# Side-chain swaps in a minibinder against CheY

The target is the bacterial chemotaxis response regulator CheY.

Target sequence: MRVLLVDDNEELREFLALCLSEASIEVVESADAVGALQRAEGEKFDAYVIDSVLENGDGLSLVSELRNLKNGRAVPILLMSSISTSLARRMAQTAGCTEFLVKPFGQMQFLEQVKALEKRR

Starting binder sequence: MSPGESDLQRKLAKLTDRFADKNIEKLKKYPKGSKEFNRALQLLAQAITFFEEAGLHKKAEEVIRKVKAQL

The predicted pose of the binder on its target:
């Protein structure tokens, strides 16, 4: 399983990437939307894991752009967010997210949700 | 539980320990109310949740105590 992890919070991103790696999930990290789109255009991924807030962009805007890519059109997307309102969940669904994960989340909850994305394809 | 799953849980706990320790140090370094302090608080909430889910309640309580000492 190969995952693109997008989060501008370097410390959290590196921590989650290490957790994924310990669970035998190959992870490619990106700090921003531009880098994420470049990776997604050039490579195949089994899932995208995206933070809803990015420094130079909006995570939902990135989701929408990934859905416009040939390679990204059907790839499952997990959105990580500290906001869980019904509006936020509907916006995520409309942008094309597959699953929604509320911060703070459990470690096994995270790993299990990421692994379950592979079955959503 | 398989041996691989027990080994995974141990490795994840060590990662969480280091992650928590780094963010406790940030609470000591940065002023209350700064972006860095508030960010460290959010990451420590994440670490505490990881410990609680893993059944590591003593570790979670230790992190909470250290956070309270900086508030």
């Amino acid at each position: 399983m190969r995952v693109l992890l997008v989060d501008d919070n370097e410390e959290l991103r590196e921590f989650l990437a290490l957790c994924l790696s310990e669970a035998s999930i190959e992870v490619v990290e990106s700090a921003d939307a531009v880098g994420a789109l470049q990776r997604a255009e050039g490579e195949k991924f089994d899932a995208y894991v995206i933070d809803s807030v990015l420094e130079n962009g909006d995570g939902l805007s990135l989701v929408s752009e990934l859905r416009n890519l040939k390679n990204g059109r059907a790839v499952p997307i997990l959105l990580m967010s500290s906001i869980s309102t019904s509006l936020a969940r509907r916006m995520a669904q409309t942008a094309g997210c597959t699953e929604f994960l509320v911060k703070p989340f459990g470690q096994m909850q995270f790993l299990e949700q990421v692994k379950a994305l592979e079955k959503r394809r | 539980m398989s041996p691989g799953e027990s080994d995974l849980q141990r490795k994840l706990a060590k990662l969480t320990d280091r992650f928590a320790d780094k963010n406790i140090e940030k609470l000591k370094k940065y002023p209350k109310g700064s972006k860095e302090f508030n960010r460290a608080l959010q990451l420590l909430a994440q670490a505490i949740t990881f410990f609680e889910e893993a059944g590591l309640h003593k570790k979670a309580e230790e992190v909470i105590r250290k956070v309270k000492a900086q508030l």

All structures and binding effects described here were predicted by computation, and none was measured in an experiment.

## Trial 1: lysine 11 to arginine

Swapping lysine 11 to arginine in the binder's first helix left predicted binding about level with the starting design, which remained the reference. Both positively charged side chains formed a salt bridge with target Glu22. Arginine added a hydrogen bond to that residue's backbone, to no evident benefit.

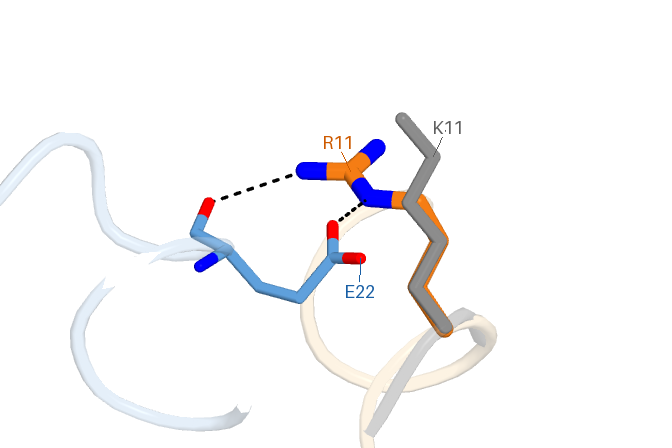
Lysine 11 to arginine beside target Glu22, with the old side chain gray, the new one orange and target residues blue. Each close-up shows one of several predicted models, with close polar atoms joined by dashes; some don't hold up in repeat predictions, and the text doesn't count them.

## Trial 2: asparagine 23 to arginine

Changing asparagine 23 to arginine, further along the first helix, was computed to be neutral and was not kept. Asparagine had hydrogen-bonded to target Glu11, whereas arginine only grazed target Asn9, suggesting that the bond was dispensable.

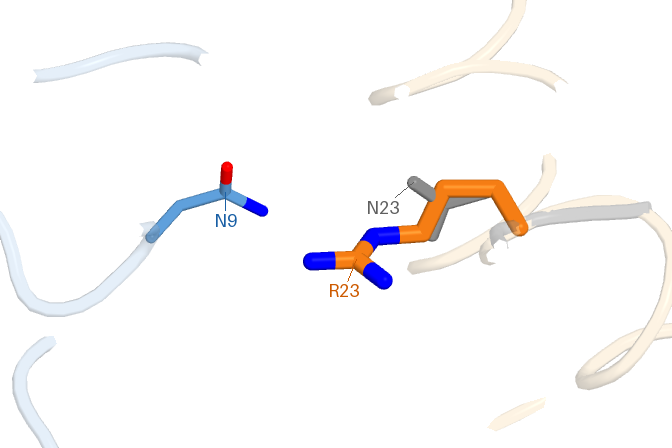
Asparagine 23 to arginine near target Asn9, with the old binder laid onto the new pose.

## Trial 3: glutamine 46 to aspartate

The predicted effect of swapping glutamine 46 to aspartate in the second helix was negligible, so the reference stood. Glutamine had rested against target Pro104 and Phe105, hydrogen-bonding to the latter's backbone. The shorter aspartate only brushed target Leu12 and Pro104, and the contacts do not explain why this was tolerated.

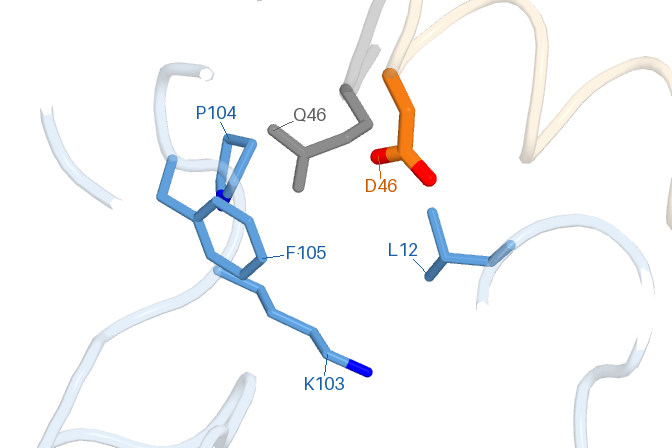
Glutamine 46 to aspartate among target Leu12, Lys103, Pro104 and Phe105.

## Trial 4: arginine 39 to leucine

With arginine 39 changed to leucine in the second helix, the design was predicted to bind about as before. Arginine had leaned against target loop residue Asn9, which leucine hardly reached, so that contact seemed to matter little. Arginine stayed.

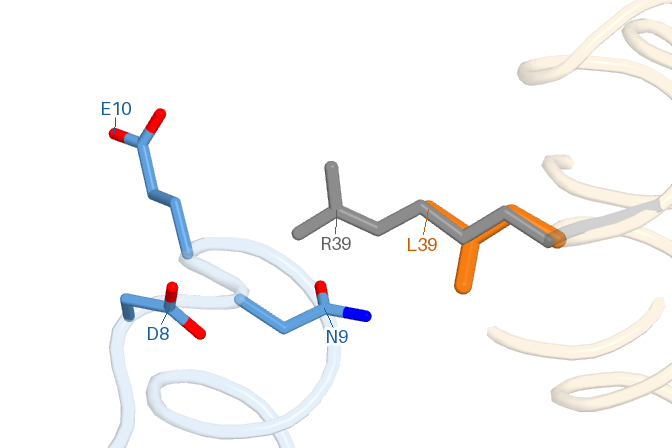
Arginine 39 to leucine beside target Asp8, Asn9 and Glu10.

## Trial 5: lysine 11 to arginine and aspartate 21 to glutamate

Two first-helix swaps, lysine 11 to arginine and aspartate 21 to glutamate, together made no appreciable difference to predicted binding. Arginine again kept the salt bridge to target Glu22 and bonded to its backbone, while neither acid at binder position 21 made lasting contact with CheY. Neither swap was retained.

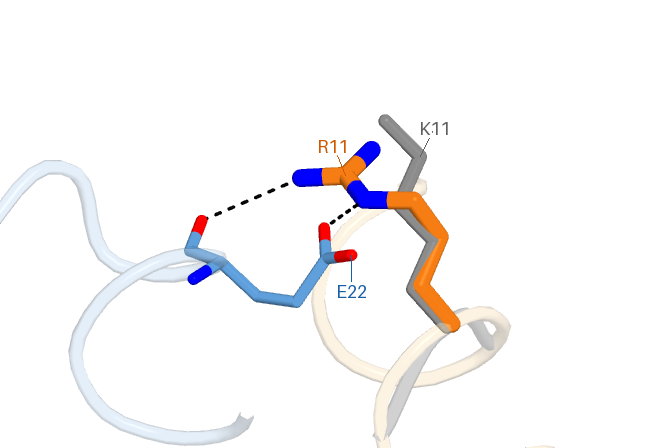
Lysine 11 to arginine next to target Glu22.

## Trial 6: threonine 49 to valine

Swapping threonine 49 to valine in the second helix was computed to be favorable, and this design became the reference. Threonine had touched target Pro104 and Phe105, while valine touched only Pro104. Valine has a methyl group in place of threonine's hydroxyl, which plausibly suited the nonpolar proline ring.

The first helix's contacts changed too. Binder Leu12 left target Gln107 for Phe15 and Leu18, binder Leu15 reached target Glu14, and binder Lys11 lost its salt bridge to target Glu22. The benefit may therefore have been partly indirect.

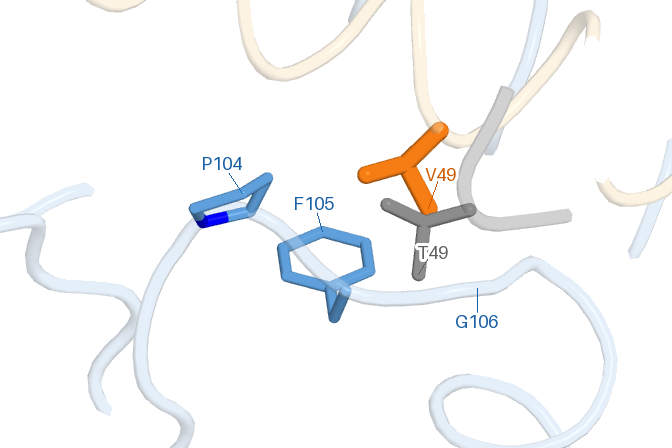
Threonine 49 to valine against target Pro104, Phe105 and Gly106.

## Trial 7: lysine 11 to arginine

On the Val49 reference, the predicted effect of lysine 11 to arginine was negative, and lysine stayed. Lysine had lain against target Leu18, whereas arginine paired with target Glu22. Binder Leu12 meanwhile lost target Phe15 and Leu18, contacts that may have been worth more than the salt bridge. A swap that is neutral in one background can carry a cost in another.

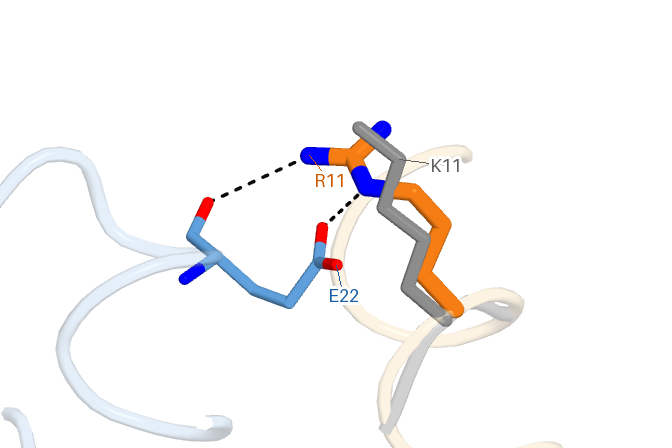
Lysine 11 to arginine near target Glu22, with the old binder laid onto the new pose.

## Trial 8: leucine 15 to arginine

Changing leucine 15 to arginine in the first helix gave a design predicted to bind much more weakly, and it was set aside. Leucine had contacted target Glu14 and Phe15. Arginine lay against target Phe15 and Leu18 with no salt bridge, probably leaving its charge poorly accommodated on a hydrophobic patch.

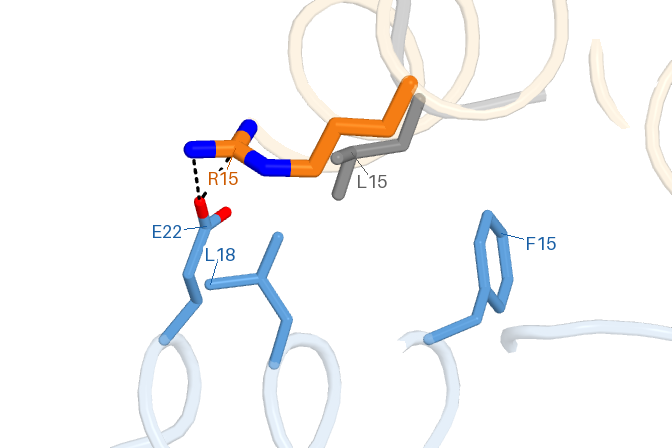
Leucine 15 to arginine near target Phe15, Leu18 and Glu22, with the old binder laid onto the new pose.

## Trial 9: phenylalanine 19 to arginine and glutamine 46 to methionine

Combining phenylalanine 19 to arginine with glutamine 46 to methionine was computed to be strongly unfavorable, leaving the reference unchanged. In the first helix, phenylalanine had covered target Asn9, Glu11 and Leu12, whereas arginine formed a salt bridge with Glu11 and touched Phe15. Methionine met target Leu12, Pro104 and Phe105 but lacked glutamine's hydrogen bond to the Phe105 backbone. The binder also shifted, and the loss cannot be assigned to either swap alone.

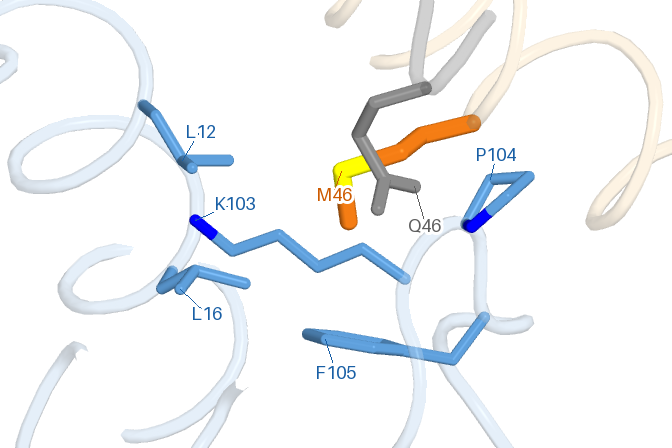
Glutamine 46 to methionine among target Leu12, Leu16, Pro104 and Phe105.

## Trial 10: phenylalanine 50 to tyrosine

Weaker binding was predicted for phenylalanine 50 to tyrosine in the second helix, so phenylalanine remained. Both rings contacted target Leu12 and Phe15, and tyrosine also reached Gly106. Its hydroxyl gained no hydrogen bond to the target, a likely liability in these nonpolar surroundings.

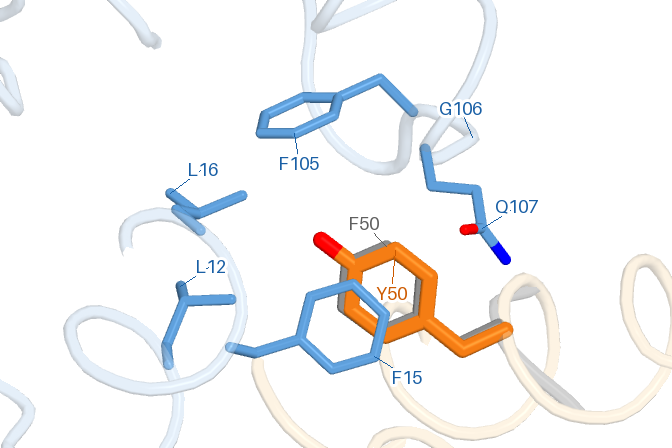
Phenylalanine 50 to tyrosine among target Leu12, Phe15 and Gly106.

## Trial 11: phenylalanine 50 to tyrosine and glutamate 53 to leucine

The predicted effect of phenylalanine 50 to tyrosine together with glutamate 53 to leucine was strongly negative, and both were dropped. Tyrosine now touched target Phe15 and Gln107. Glutamate, also in the second helix, had hydrogen-bonded to the backbone of target Gln107 and Met108, whereas leucine merely rested on Phe105 and Gly106. The pair fared worse than tyrosine alone, suggesting that losing those bonds added to the cost.

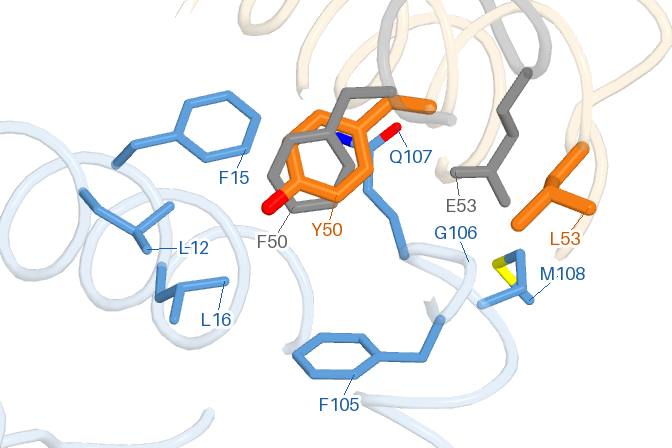
Phenylalanine 50 to tyrosine and glutamate 53 to leucine near target Phe15, Phe105, Gly106, Gln107 and Met108.

## Trial 12: glutamate 53 to arginine

Swapping glutamate 53 to arginine was computed to be unfavorable and was not adopted. Arginine hydrogen-bonded to target Gln109 and the Pro104 backbone instead of the backbone of Gln107 and Met108. The binder moved, and its Leu12 lost target Phe15 and Leu18. The new bonds apparently did not make up for these losses.

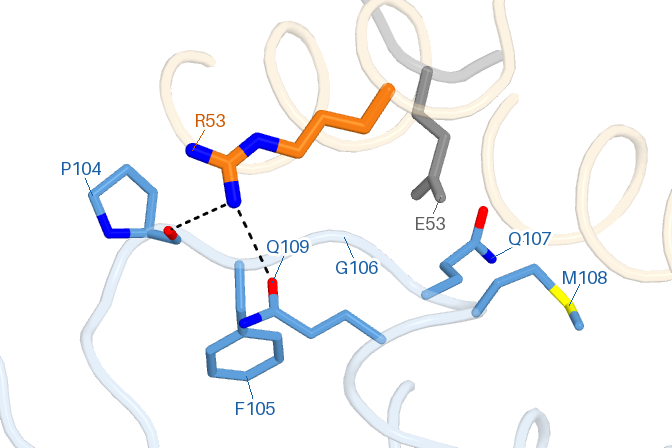
Glutamate 53 to arginine along target residues Pro104 through Gln109.

## Trial 13: glutamate 53 to tyrosine

With glutamate 53 changed to tyrosine, the design was predicted to bind more weakly, so the reference held. The ring lay across target Gly106, Gln107 and Met108 without glutamate's backbone hydrogen bonds. Covering the same surface was seemingly no substitute for bonding to it.

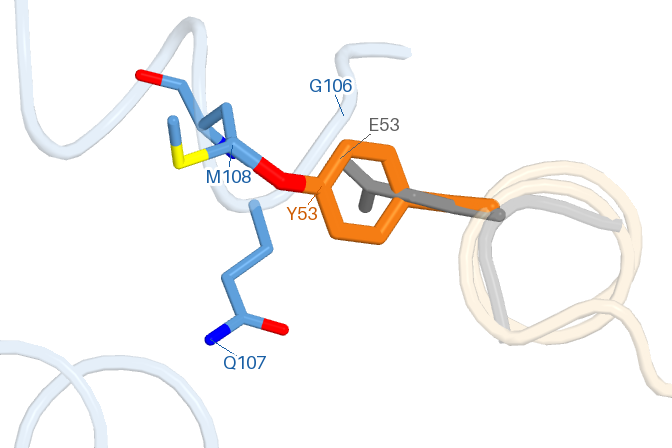
Glutamate 53 to tyrosine beside target Gly106, Gln107 and Met108.

## Trial 14: glutamate 53 to histidine

Glutamate 53 to histidine had a large negative predicted effect, and glutamate was retained. Histidine contacted only target Gly106, and the binder shifted. Every replacement tried here lost the bonds to target Gln107 and Met108. These residues begin a helix, where exposed backbone NH groups would be expected to favor a negatively charged acceptor such as glutamate.

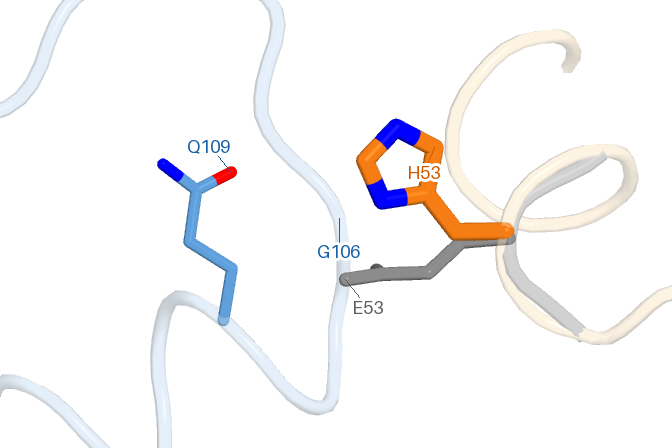
Glutamate 53 to histidine near target Gly106 and Gln109, with the old binder laid onto the new pose.

## Trial 15: phenylalanine 19 to methionine

After swapping phenylalanine 19 to methionine, the design was predicted to bind more tightly and became the reference, carrying Met19 and Val49. Methionine kept the contacts with target Glu11 and Leu12 but gave up Asn9, which binder Leu43 now touched. Binder Lys22 also gained a salt bridge to target Glu10. A flexible nonpolar chain may have let its neighbors settle better than the rigid ring had.

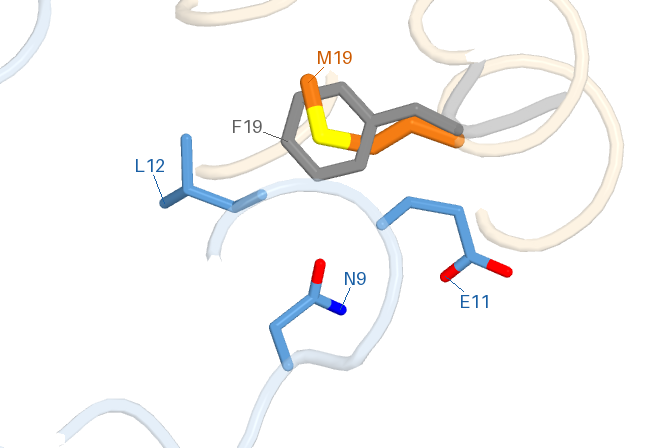
Phenylalanine 19 to methionine beside target Asn9, Glu11 and Leu12.

## Trial 16: serine 6 to arginine and leucine 15 to isoleucine

Together, serine 6 to arginine and leucine 15 to isoleucine were computed to be favorable, and both entered the reference. Position 6, early in the first helix, had no stable target contact before or after. Isoleucine kept leucine's contacts with target Glu14 and Phe15 and added Glu11. Salt bridges also appeared from binder Arg18 to target Glu14 and from binder Arg39 to target Asp51. Neither swap was tested alone, so the credit cannot be divided.

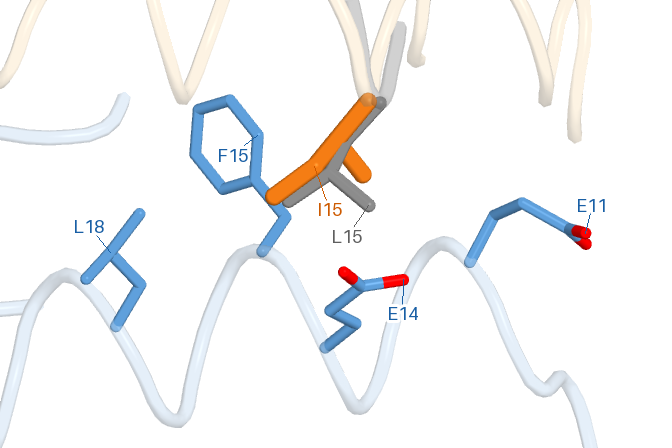
Leucine 15 to isoleucine among target Glu11, Glu14, Phe15 and Leu18.

## Trial 17: glutamine 9 to threonine and isoleucine 15 to lysine

Much weaker binding was predicted for glutamine 9 to threonine combined with isoleucine 15 to lysine, and neither was carried forward. In the first helix, glutamine had just skimmed target Gln107, while threonine made no lasting contact. Lysine lost isoleucine's contact with target Glu11, formed a salt bridge with Glu14 and lay along hydrophobic Phe15 and Leu18.

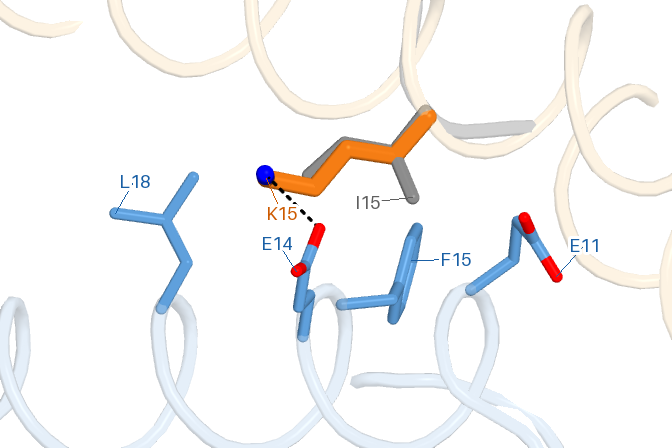
Isoleucine 15 to lysine among target Glu11, Glu14, Phe15 and Leu18.

## Trial 18: isoleucine 15 to lysine

On its own, isoleucine 15 to lysine had a negative predicted effect, so isoleucine stayed. Lysine again paired with target Glu14, but binder Arg18 lost its bridge to that residue. As with arginine at position 15, placing a charge beside target Phe15 and Leu18 was probably costly. The loss was smaller than in the preceding trial, suggesting that the swap at position 9 had contributed there.

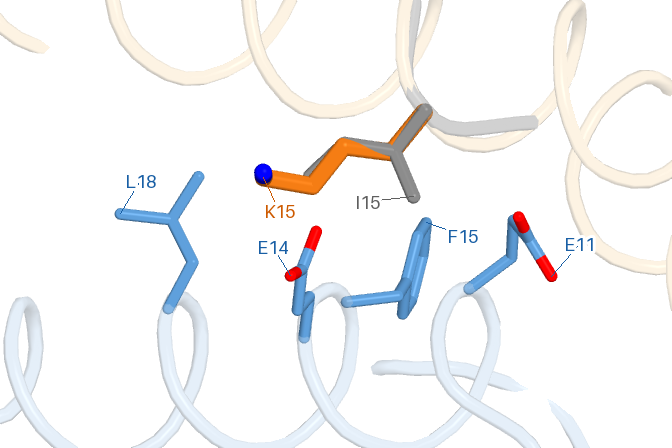
Isoleucine 15 to lysine beside target Glu11, Glu14, Phe15 and Leu18.

## The resulting design

The best design combined serine 6 to arginine, leucine 15 to isoleucine, phenylalanine 19 to methionine and threonine 49 to valine. It was predicted to bind far more tightly than the starting design, and its interface was modelled with confidence.

Final binder sequence: MSPGERDLQRKLAKITDRMADKNIEKLKKYPKGSKEFNRALQLLAQAIVFFEEAGLHKKAEEVIRKVKAQL

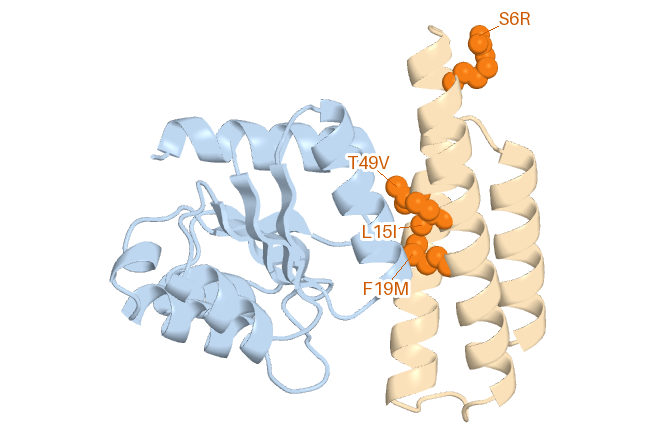
The whole final complex, with the target pale blue, the binder pale orange and side chains that differ from the start as orange spheres.

## What CheY wants from a binder

The predictions favor a nonpolar face against target Leu12, Phe15, Leu18 and Cys19, supplied here by binder Leu8, Leu12, Ile15, Met19 and Phe50. They also prefer valine to threonine at binder position 49, against target Pro104.

Among polar contacts, the clearest predicted preference is for glutamate at binder position 53, bonded to the backbone of target Gln107 and Met108. In the final model, binder Arg18, Lys22 and Arg39 paired with acidic target residues, and binder Gln42 and Gln46 bonded to target Ser82 and the Phe105 backbone, respectively. Their importance is less certain, since single swaps at positions 39 and 46 were neutral in the starting design.

The predictions argue against a positive charge at binder position 15, tyrosine at 50, giving up glutamate at 53 and, once Val49 is present, arginine at 11. They favor preserving the nonpolar fit and glutamate's backbone hydrogen bonds over gaining a salt bridge or other contact at their expense.